# Fitting a nanobody to a WYL domain protein

A tryptophan presents its broad aromatic ring from a strand of the target, a WYL domain-containing protein from Bacillota. The same site includes a leucine, a valine and several arginines, so it mixes nonpolar surface with positive charge.

The target sequence is: MRIISKPIEMIAWFPTKNQPRPLRFRIQQPDESYQVVQVHRVQEVRKERLAGIDSFVFRCESEIDNQLQLYELKYLIRECRWLLYKM

The binder, a nanobody, starts as: QVQLVESGGGSVQAGGSLRLSCAASGSISSIKMMGWFRQAPGKEREGVAALITEVDYTYYADSVKGRFTVSLDNAKNTVYLQMNSLKPEDTALYYCAAADEPPDYFGDVSGYDYWGQGTQVTVSA

Folding the sequences together gives this model.
Amino acid sequence: MRIISKPIEMIAWFPTKNQPRPLRFRIQQPDESYQVVQVHRVQEVRKERLAGIDSFVFRCESEIDNQLQLYELKYLIRECRWLLYKM
Amino acid sequence: QVQLVESGGGSVQAGGSLRLSCAASGSISSIKMMGWFRQAPGKEREGVAALITEVDYTYYADSVKGRFTVSLDNAKNTVYLQMNSLKPEDTALYYCAAADEPPDYFGDVSGYDYWGQGTQVTVSA
Repeated sequence: MRIISKPIEMIAWFPTKNQPRPLRFRIQQPDESYQVVQVHRVQEVRKERLAGIDSFVFRCESEIDNQLQLYELKYLIRECRWLLYKM
Repeated sequence: QVQLVESGGGSVQAGGSLRLSCAASGSISSIKMMGWFRQAPGKEREGVAALITEVDYTYYADSVKGRFTVSLDNAKNTVYLQMNSLKPEDTALYYCAAADEPPDYFGDVSGYDYWGQGTQVTVSA
């Protein structure tokens, strides 16, 4: 997978005591339209601290353009921002 | 100590509708995911639809998307499956399932802790 680190809009569930669970996001296509991606599977979740920045990284799987795609989402904990991290 | 009781199955002609119900009882406060699976003769059990109970977020198999609707009545601890535009391919034994934690994928049979006995749906041509 390649590093992309693109900011995205995310619908996520934040349970009271656990890390967030990403549910659905959008990606902008080359023609500037958006494609909605439902997160079909969350395979792994890891907490990272890199250069003093705390994040959760989610290894995910979805059907995108009729193909099974693996990707990573990153949640920047202090910034409350989501990235499409790797794809 | 969670019991799931399905009802609402039956026979219907293609194009018809049925509504399945699954009443949950027992130690249900821990349940975070509820859903429906089905198994046709000679096939594996497959996920049909499910929801995360706390936020009412839903998942659907591609084969039923747009025709089936899963919903939850929290007051009755009952999950429903409204099945419209039924096809002969929908003929199966339908199971209600529940999990204390949402599985990695809503269709993962091994991720569900509690199961009903199933209700038969038969769709004739």

All structures and binding effects here come from computer prediction, not from laboratory measurement. Residues are numbered sequentially along each chain, not by an antibody scheme.

At the start, all three binding loops (CDR1, CDR2 and CDR3) touch target W13. CDR2 also meets target L23 and Q38, while CDR3 reaches target R21, H40, R41 and V42. Each round mutates the incumbent, the best design so far, and is judged against it.

## Round 1

Binder E54 in CDR2 rests on target W13, and binder Y105 in CDR3 lies against target H40 and R41. Is E54D with Y105R a predicted improvement?

No, it is a large step backward in the model, which finds no reliable pose. Placing an arginine beside target R41 may cause repulsion, but the shorter acid at 54 could also contribute.

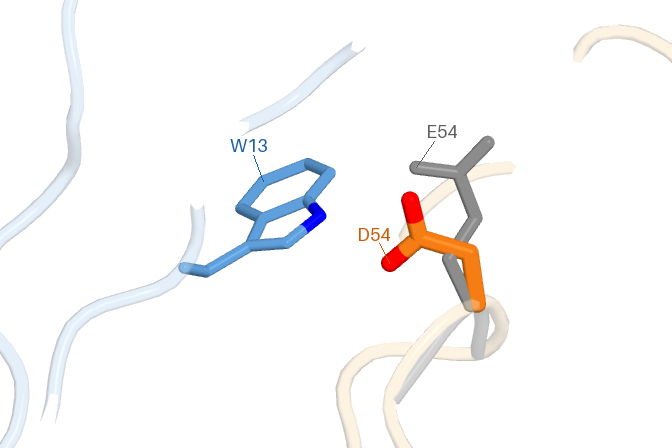
E54D is laid onto the earlier pose near target W13, with the old side chain gray, the new one orange and the target's residues blue. Here and below, any dashes link polar atoms that lie close in one sampled model; the text counts only contacts that most of the models share.

## Round 2

Binder V55 in CDR2 touches target W13. Binder D104 in CDR3 sits against target V42, their backbones joined by a hydrogen bond. Do V55H and D104N enhance binding?

No, predicted binding falls sharply, and the binder cannot be placed with confidence. Histidine may be too polar for the tryptophan face, while asparagine removes a negative charge near the target's arginines.

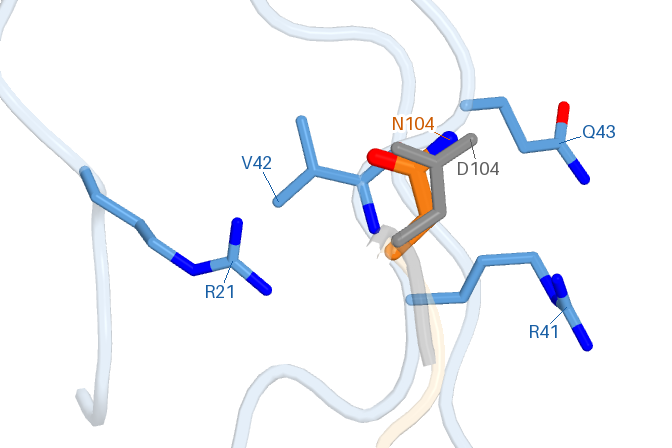
D104N is overlaid on the earlier pose beside target R21, R41, V42 and Q43.

## Round 3

Binder K32 in CDR1 leans on target W13. Binder Y57 in CDR2 contacts target L23 and Q38, hydrogen bonding to the latter. How does binding respond to K32D and Y57F?

Predicted binding improves, and this variant becomes the incumbent. D32 still touches target W13. F57 gives up the hydrogen bond but now spans target L23, R24 and Q38, while binder Y59 loses its packing against Q38. The ring may matter more than its hydroxyl, and swapping a base for an acid may suit this arginine-rich site. Neither mutation can be credited alone.

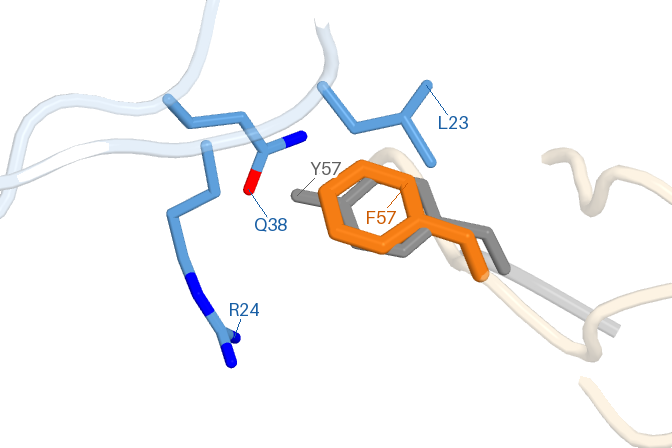
Y57F is shown with target L23, R24 and Q38.

## Round 4

Binder F57 covers target L23, R24 and Q38. Binder D104 holds target V42 and now also has a backbone hydrogen bond with target R21. Would F57M with D104N be a step backward?

Yes, modelled binding worsens greatly. M57 keeps the same neighbours, and N104 still bonds to target R21 and V42. However, binder I52 and V55 leave target W13, and binder E101 loses a hydrogen bond to target N18. New CDR2 contacts with target L23, R24 and Q38 apparently do not make up for losing the ring and the charge.

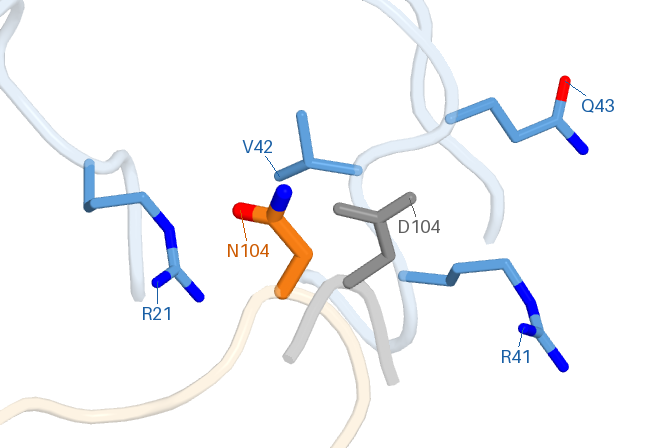
D104N appears among target R21, R41, V42 and Q43.

## Round 5

Binder D32 touches target W13, while binder Y59 in CDR2 only grazes target R21, L23, Q38 and V39. Is D32E with Y59T an improvement?

No, it is a major predicted setback, with no dependable pose. The modest contacts of the old residues do not explain so large a loss.

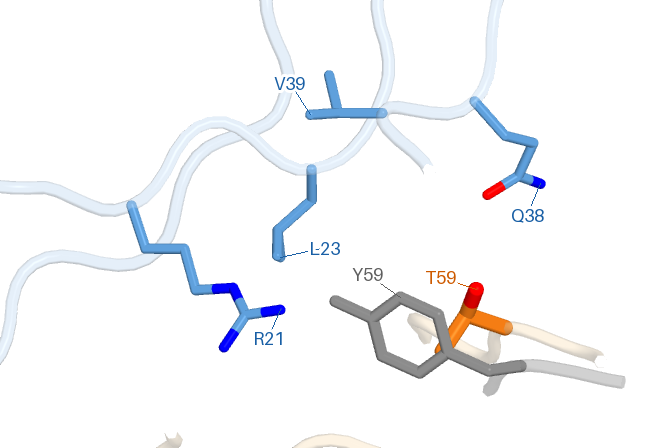
Y59T is drawn beside target R21, L23, Q38 and V39.

## Round 6

Binder D32 meets target W13, and binder D104 engages target R21 and V42. Do D32K and D104F enhance binding?

No, they reduce predicted binding. K32 still reaches target W13, and F104 lies against target V42 and V45, but without the aspartate's hydrogen bonds. The salt bridge from binder D108 to target R41 also disappears. Both mutations make the binder more positive, which probably suits this site poorly.

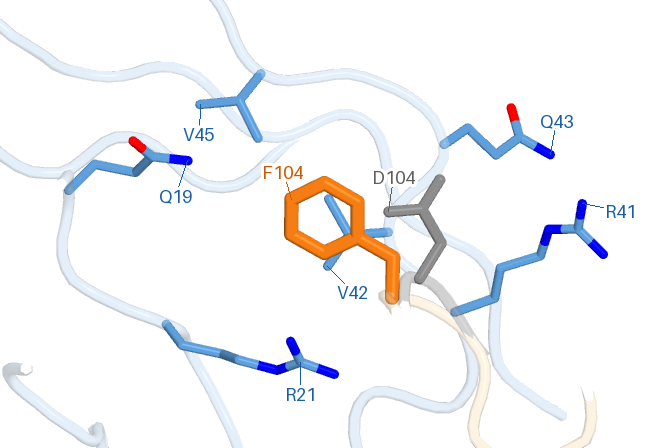
D104F is shown with target Q19, R21, R41, V42, Q43 and V45.

## Round 7

Binder F57 lies across target L23, R24 and Q38, and binder D104 bonds to target R21 and V42. Would F57D with D104N set the binder back?

Yes, computed binding is much worse. D57 forms a salt bridge with target R24 but abandons L23 and Q38. N104 keeps target V42 and loses R21, and binder I52 and V55 again leave target W13. Binder K65 gains a salt bridge to target E63, so new charge pairs seem a poor substitute for the lost packing and bonds.

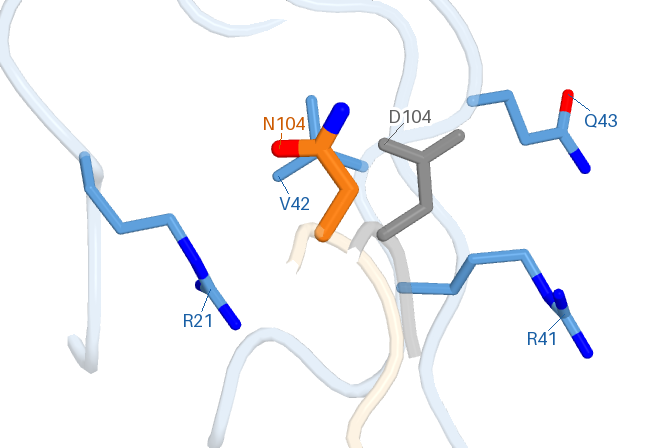
D104N is seen against target R21, R41, V42 and Q43.

## Round 8

Binder D104 bonds to target R21 and V42, and its neighbour Y105 rests on target R41. Is D104L with Y105Q an improvement over the incumbent?

No, the prediction is far poorer and gives no trustworthy pose. Removing both an acid and an aromatic ring plausibly leaves CDR3 ill matched to the target's arginines.

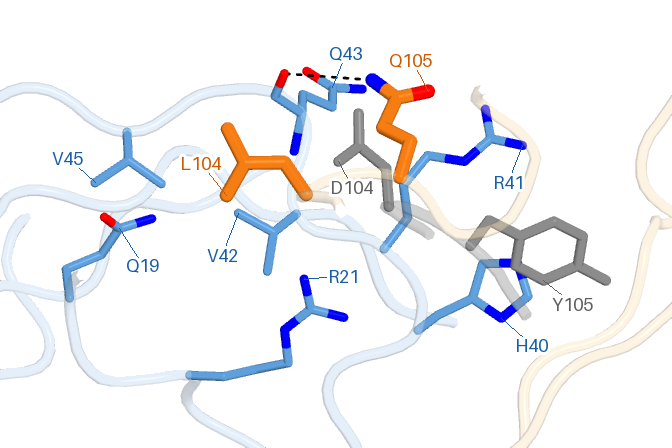
D104L and Y105Q are shown with target Q19, R21, H40, R41, V42, Q43 and V45.

## Round 9

In CDR3, binder P103 makes a backbone hydrogen bond to target R21, and binder Y105 contacts target R41. Do P103E and Y105K strengthen binding?

No, binding is expected to weaken greatly, and no convincing complex emerges. Losing proline may loosen the loop, and lysine may be repelled by target R41.

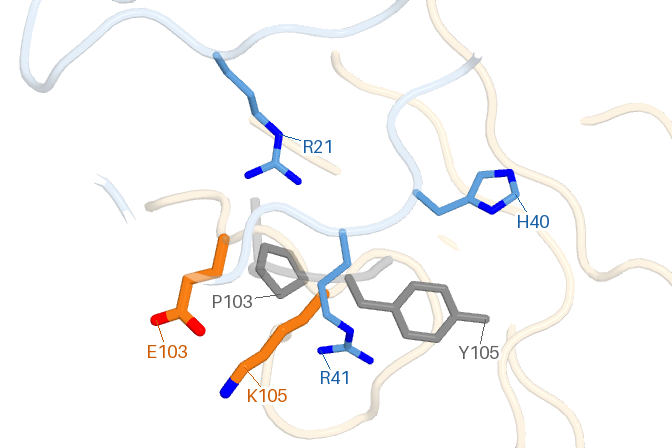
P103E and Y105K are laid onto the earlier pose near target R21, H40 and R41.

## Round 10

Binder V55 sits against target W13, and binder Y105 against target R41. What happens to binding with V55A and Y105W?

It is predicted to be impaired. W105 still rests on target R41, but that arginine loses its salt bridge with binder D108, and A55 makes no lasting target contact. Alanine is probably too short to reach target W13, and the larger ring at 105 may disturb its surroundings.

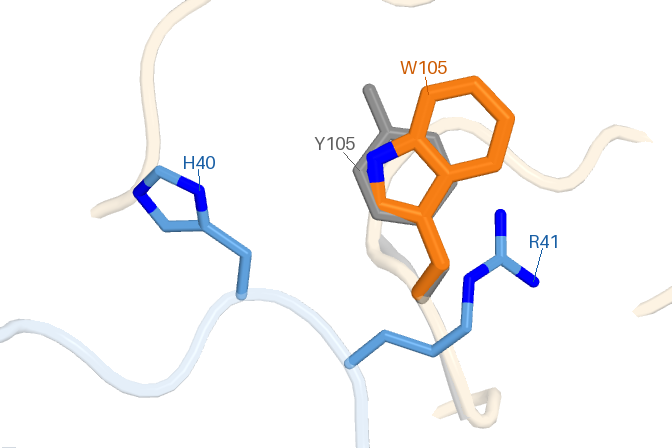
Y105W appears beside target H40 and R41.

## Round 11

Binder D32 touches target W13, and binder P102 in CDR3 touches target W13 and R21. Would D32S with P102F be a step backward?

Yes, and the predicted loss is large. F102 keeps both partners, but S32 has no stable contact, and binder D104 stops packing against target V42. Binder E101 also loses its bond to target N18. The bulky ring may displace CDR3, though the missing acid at 32 could matter as well.

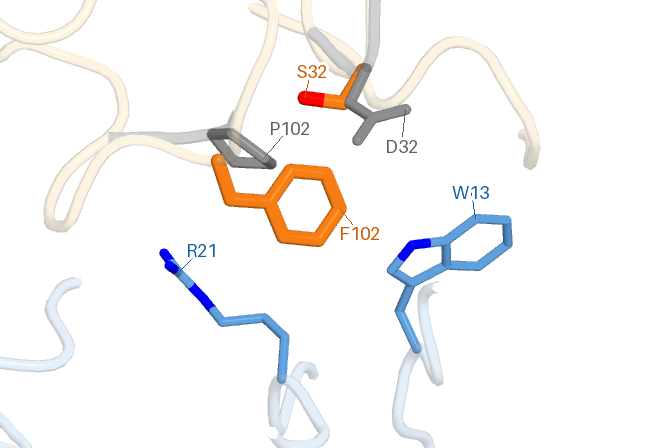
P102F and D32S are drawn with target W13 and R21.

## Round 12

Binder Y59 skims target R21, L23, Q38 and V39, while the backbone of binder P103 bonds to target R21. Is Y59F with P103I an improvement?

No, modelled binding takes a long step backward. F59 stays peripheral, and I103 only brushes target R21, without the hydrogen bond. Despite new packing elsewhere, binder V55, E101 and D108 lose their links to target W13, N18 and R41, respectively. As round 9 also suggests, proline at 103 may hold CDR3 in a useful shape.

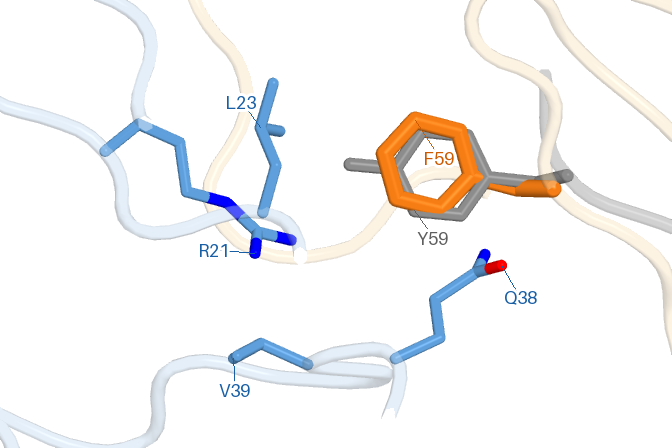
Y59F is shown near target R21, L23, Q38 and V39.

## Round 13

Binder Y59 lightly touches the patch around target Q38, and binder Y105 leans on target R41. Do Y59L and Y105E enhance binding?

No, predicted binding drops steeply, leaving the pose uncertain. Although glutamate could in principle pair with target R41, a flat ring may suit that arginine better than either charge does. The effect of Y59L cannot be separated out.

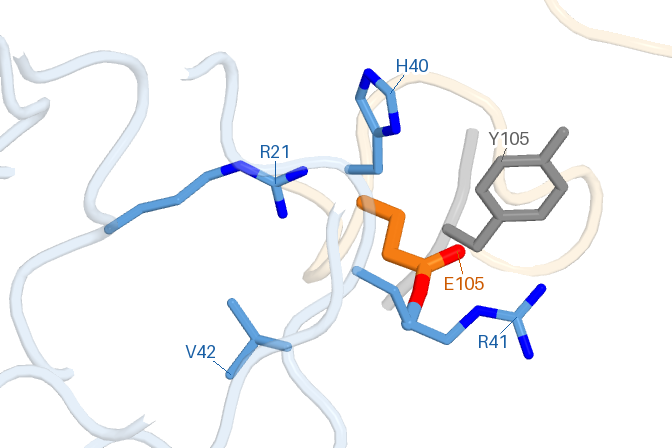
Y105E is seen with target R21, H40, R41 and V42.

## Round 14

Binder F57 covers target L23, R24 and Q38, and binder D108 in CDR3 forms a salt bridge with target R41. How does the binder fare with F57V and D108E?

Binding is severely impaired in the prediction, with no reliable placement. Valine probably cannot span the surface that phenylalanine covers, and the longer acid at 108 may misalign the salt bridge.

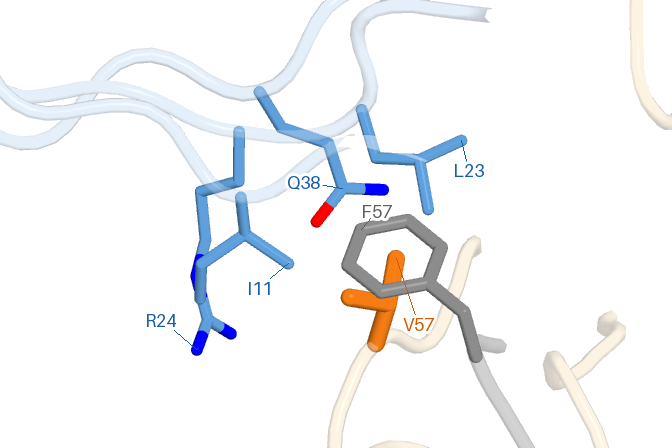
F57V appears with target I11, L23, R24 and Q38.

## Round 15

Binder V55 contacts target W13, and binder E101 in CDR3 hydrogen bonds to target N18. Would V55M with E101N set the binder back?

Yes, computed binding worsens greatly. M55 reaches target W13 and L23, but N101 scarcely meets target N18. Binder D104 loses its hydrogen bonds to target R21 and V42, and binder D108 loses its salt bridge. A loosened CDR3 may outweigh the added packing in CDR2.

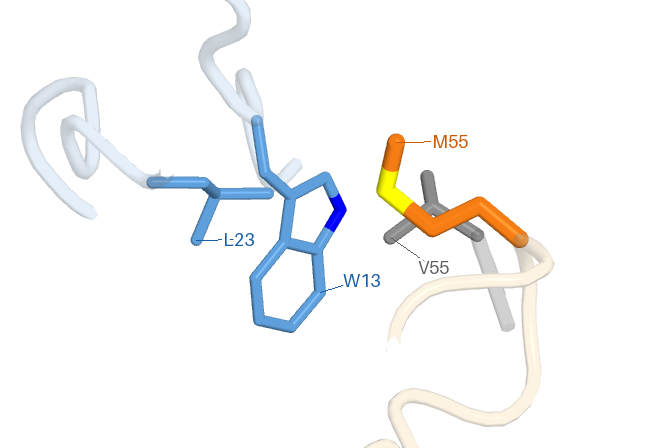
V55M is drawn beside target W13 and L23.

## Round 16

Binder V55 rests on target W13, and binder P102 on target W13 and R21. Is V55I with P102L an improvement?

Yes, it is a predicted improvement and becomes the incumbent. I55 and L102 keep the same partners, binder I52 gains contact with target L23, and binder E101 loses its bond to target N18. Somewhat larger aliphatic side chains may fit more snugly around the tryptophan, though each mutation's share is unknown. The bond to target N18 appears dispensable.

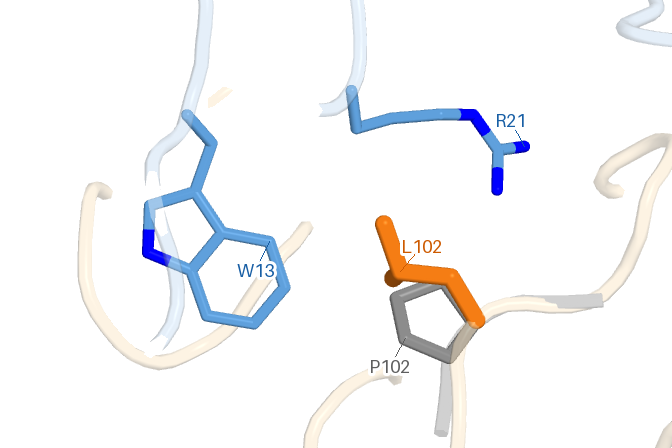
P102L is shown against target W13 and R21.

## Round 17

Binder Y59 now grazes target L23, Q38 and V39, and binder D104 still bonds to target R21 and V42. Do Y59M and D104E enhance binding?

No, they greatly reduce predicted binding, and no credible pose results. Glutamate preserves the charge, so side-chain length may matter at 104. Alternatively, Y59 may contribute more than its light contacts suggest.

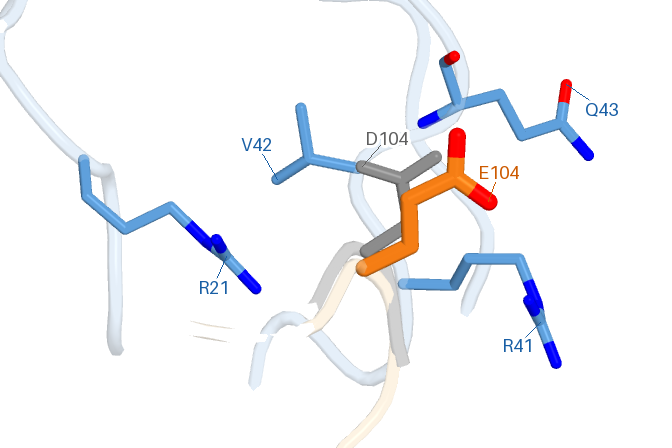
D104E appears among target R21, R41, V42 and Q43.

## What the target wants

The best design comes from round 16 and carries K32D, V55I, Y57F and P102L. It is predicted to bind far better than the starting nanobody, with moderate confidence in the modelled interface.

Its sequence is: QVQLVESGGGSVQAGGSLRLSCAASGSISSIDMMGWFRQAPGKEREGVAALITEIDFTYYADSVKGRFTVSLDNAKNTVYLQMNSLKPEDTALYYCAAADELPDYFGDVSGYDYWGQGTQVTVSA

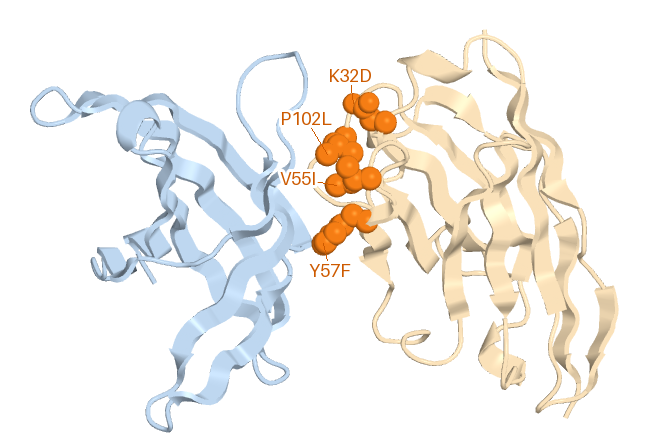
The final complex shows the target in pale blue and the binder in pale orange, with side chains that differ from the start as orange spheres.

Because mutations come in pairs, the preference at any single position is an inference. Around target W13, the predictions favor branched aliphatic side chains, with isoleucine at binder 55 and leucine at 102, alongside aspartate at 32. Across target L23, R24 and Q38, they favor phenylalanine at binder 57, next to the backbone hydrogen bond from binder T58 to target Q38.

In CDR3, they favor keeping proline at 103 by target R21, aspartate at 104 by target R21 and V42, and tyrosine at 105 and aspartate at 108 by target R41. They argue against adding positive charge near these arginines, removing the ring at binder 57 or 105, or placing phenylalanine at 102. Even mild changes deserve caution: every variant that replaces binder D104 or the lightly engaged Y59 is predicted to bind worse.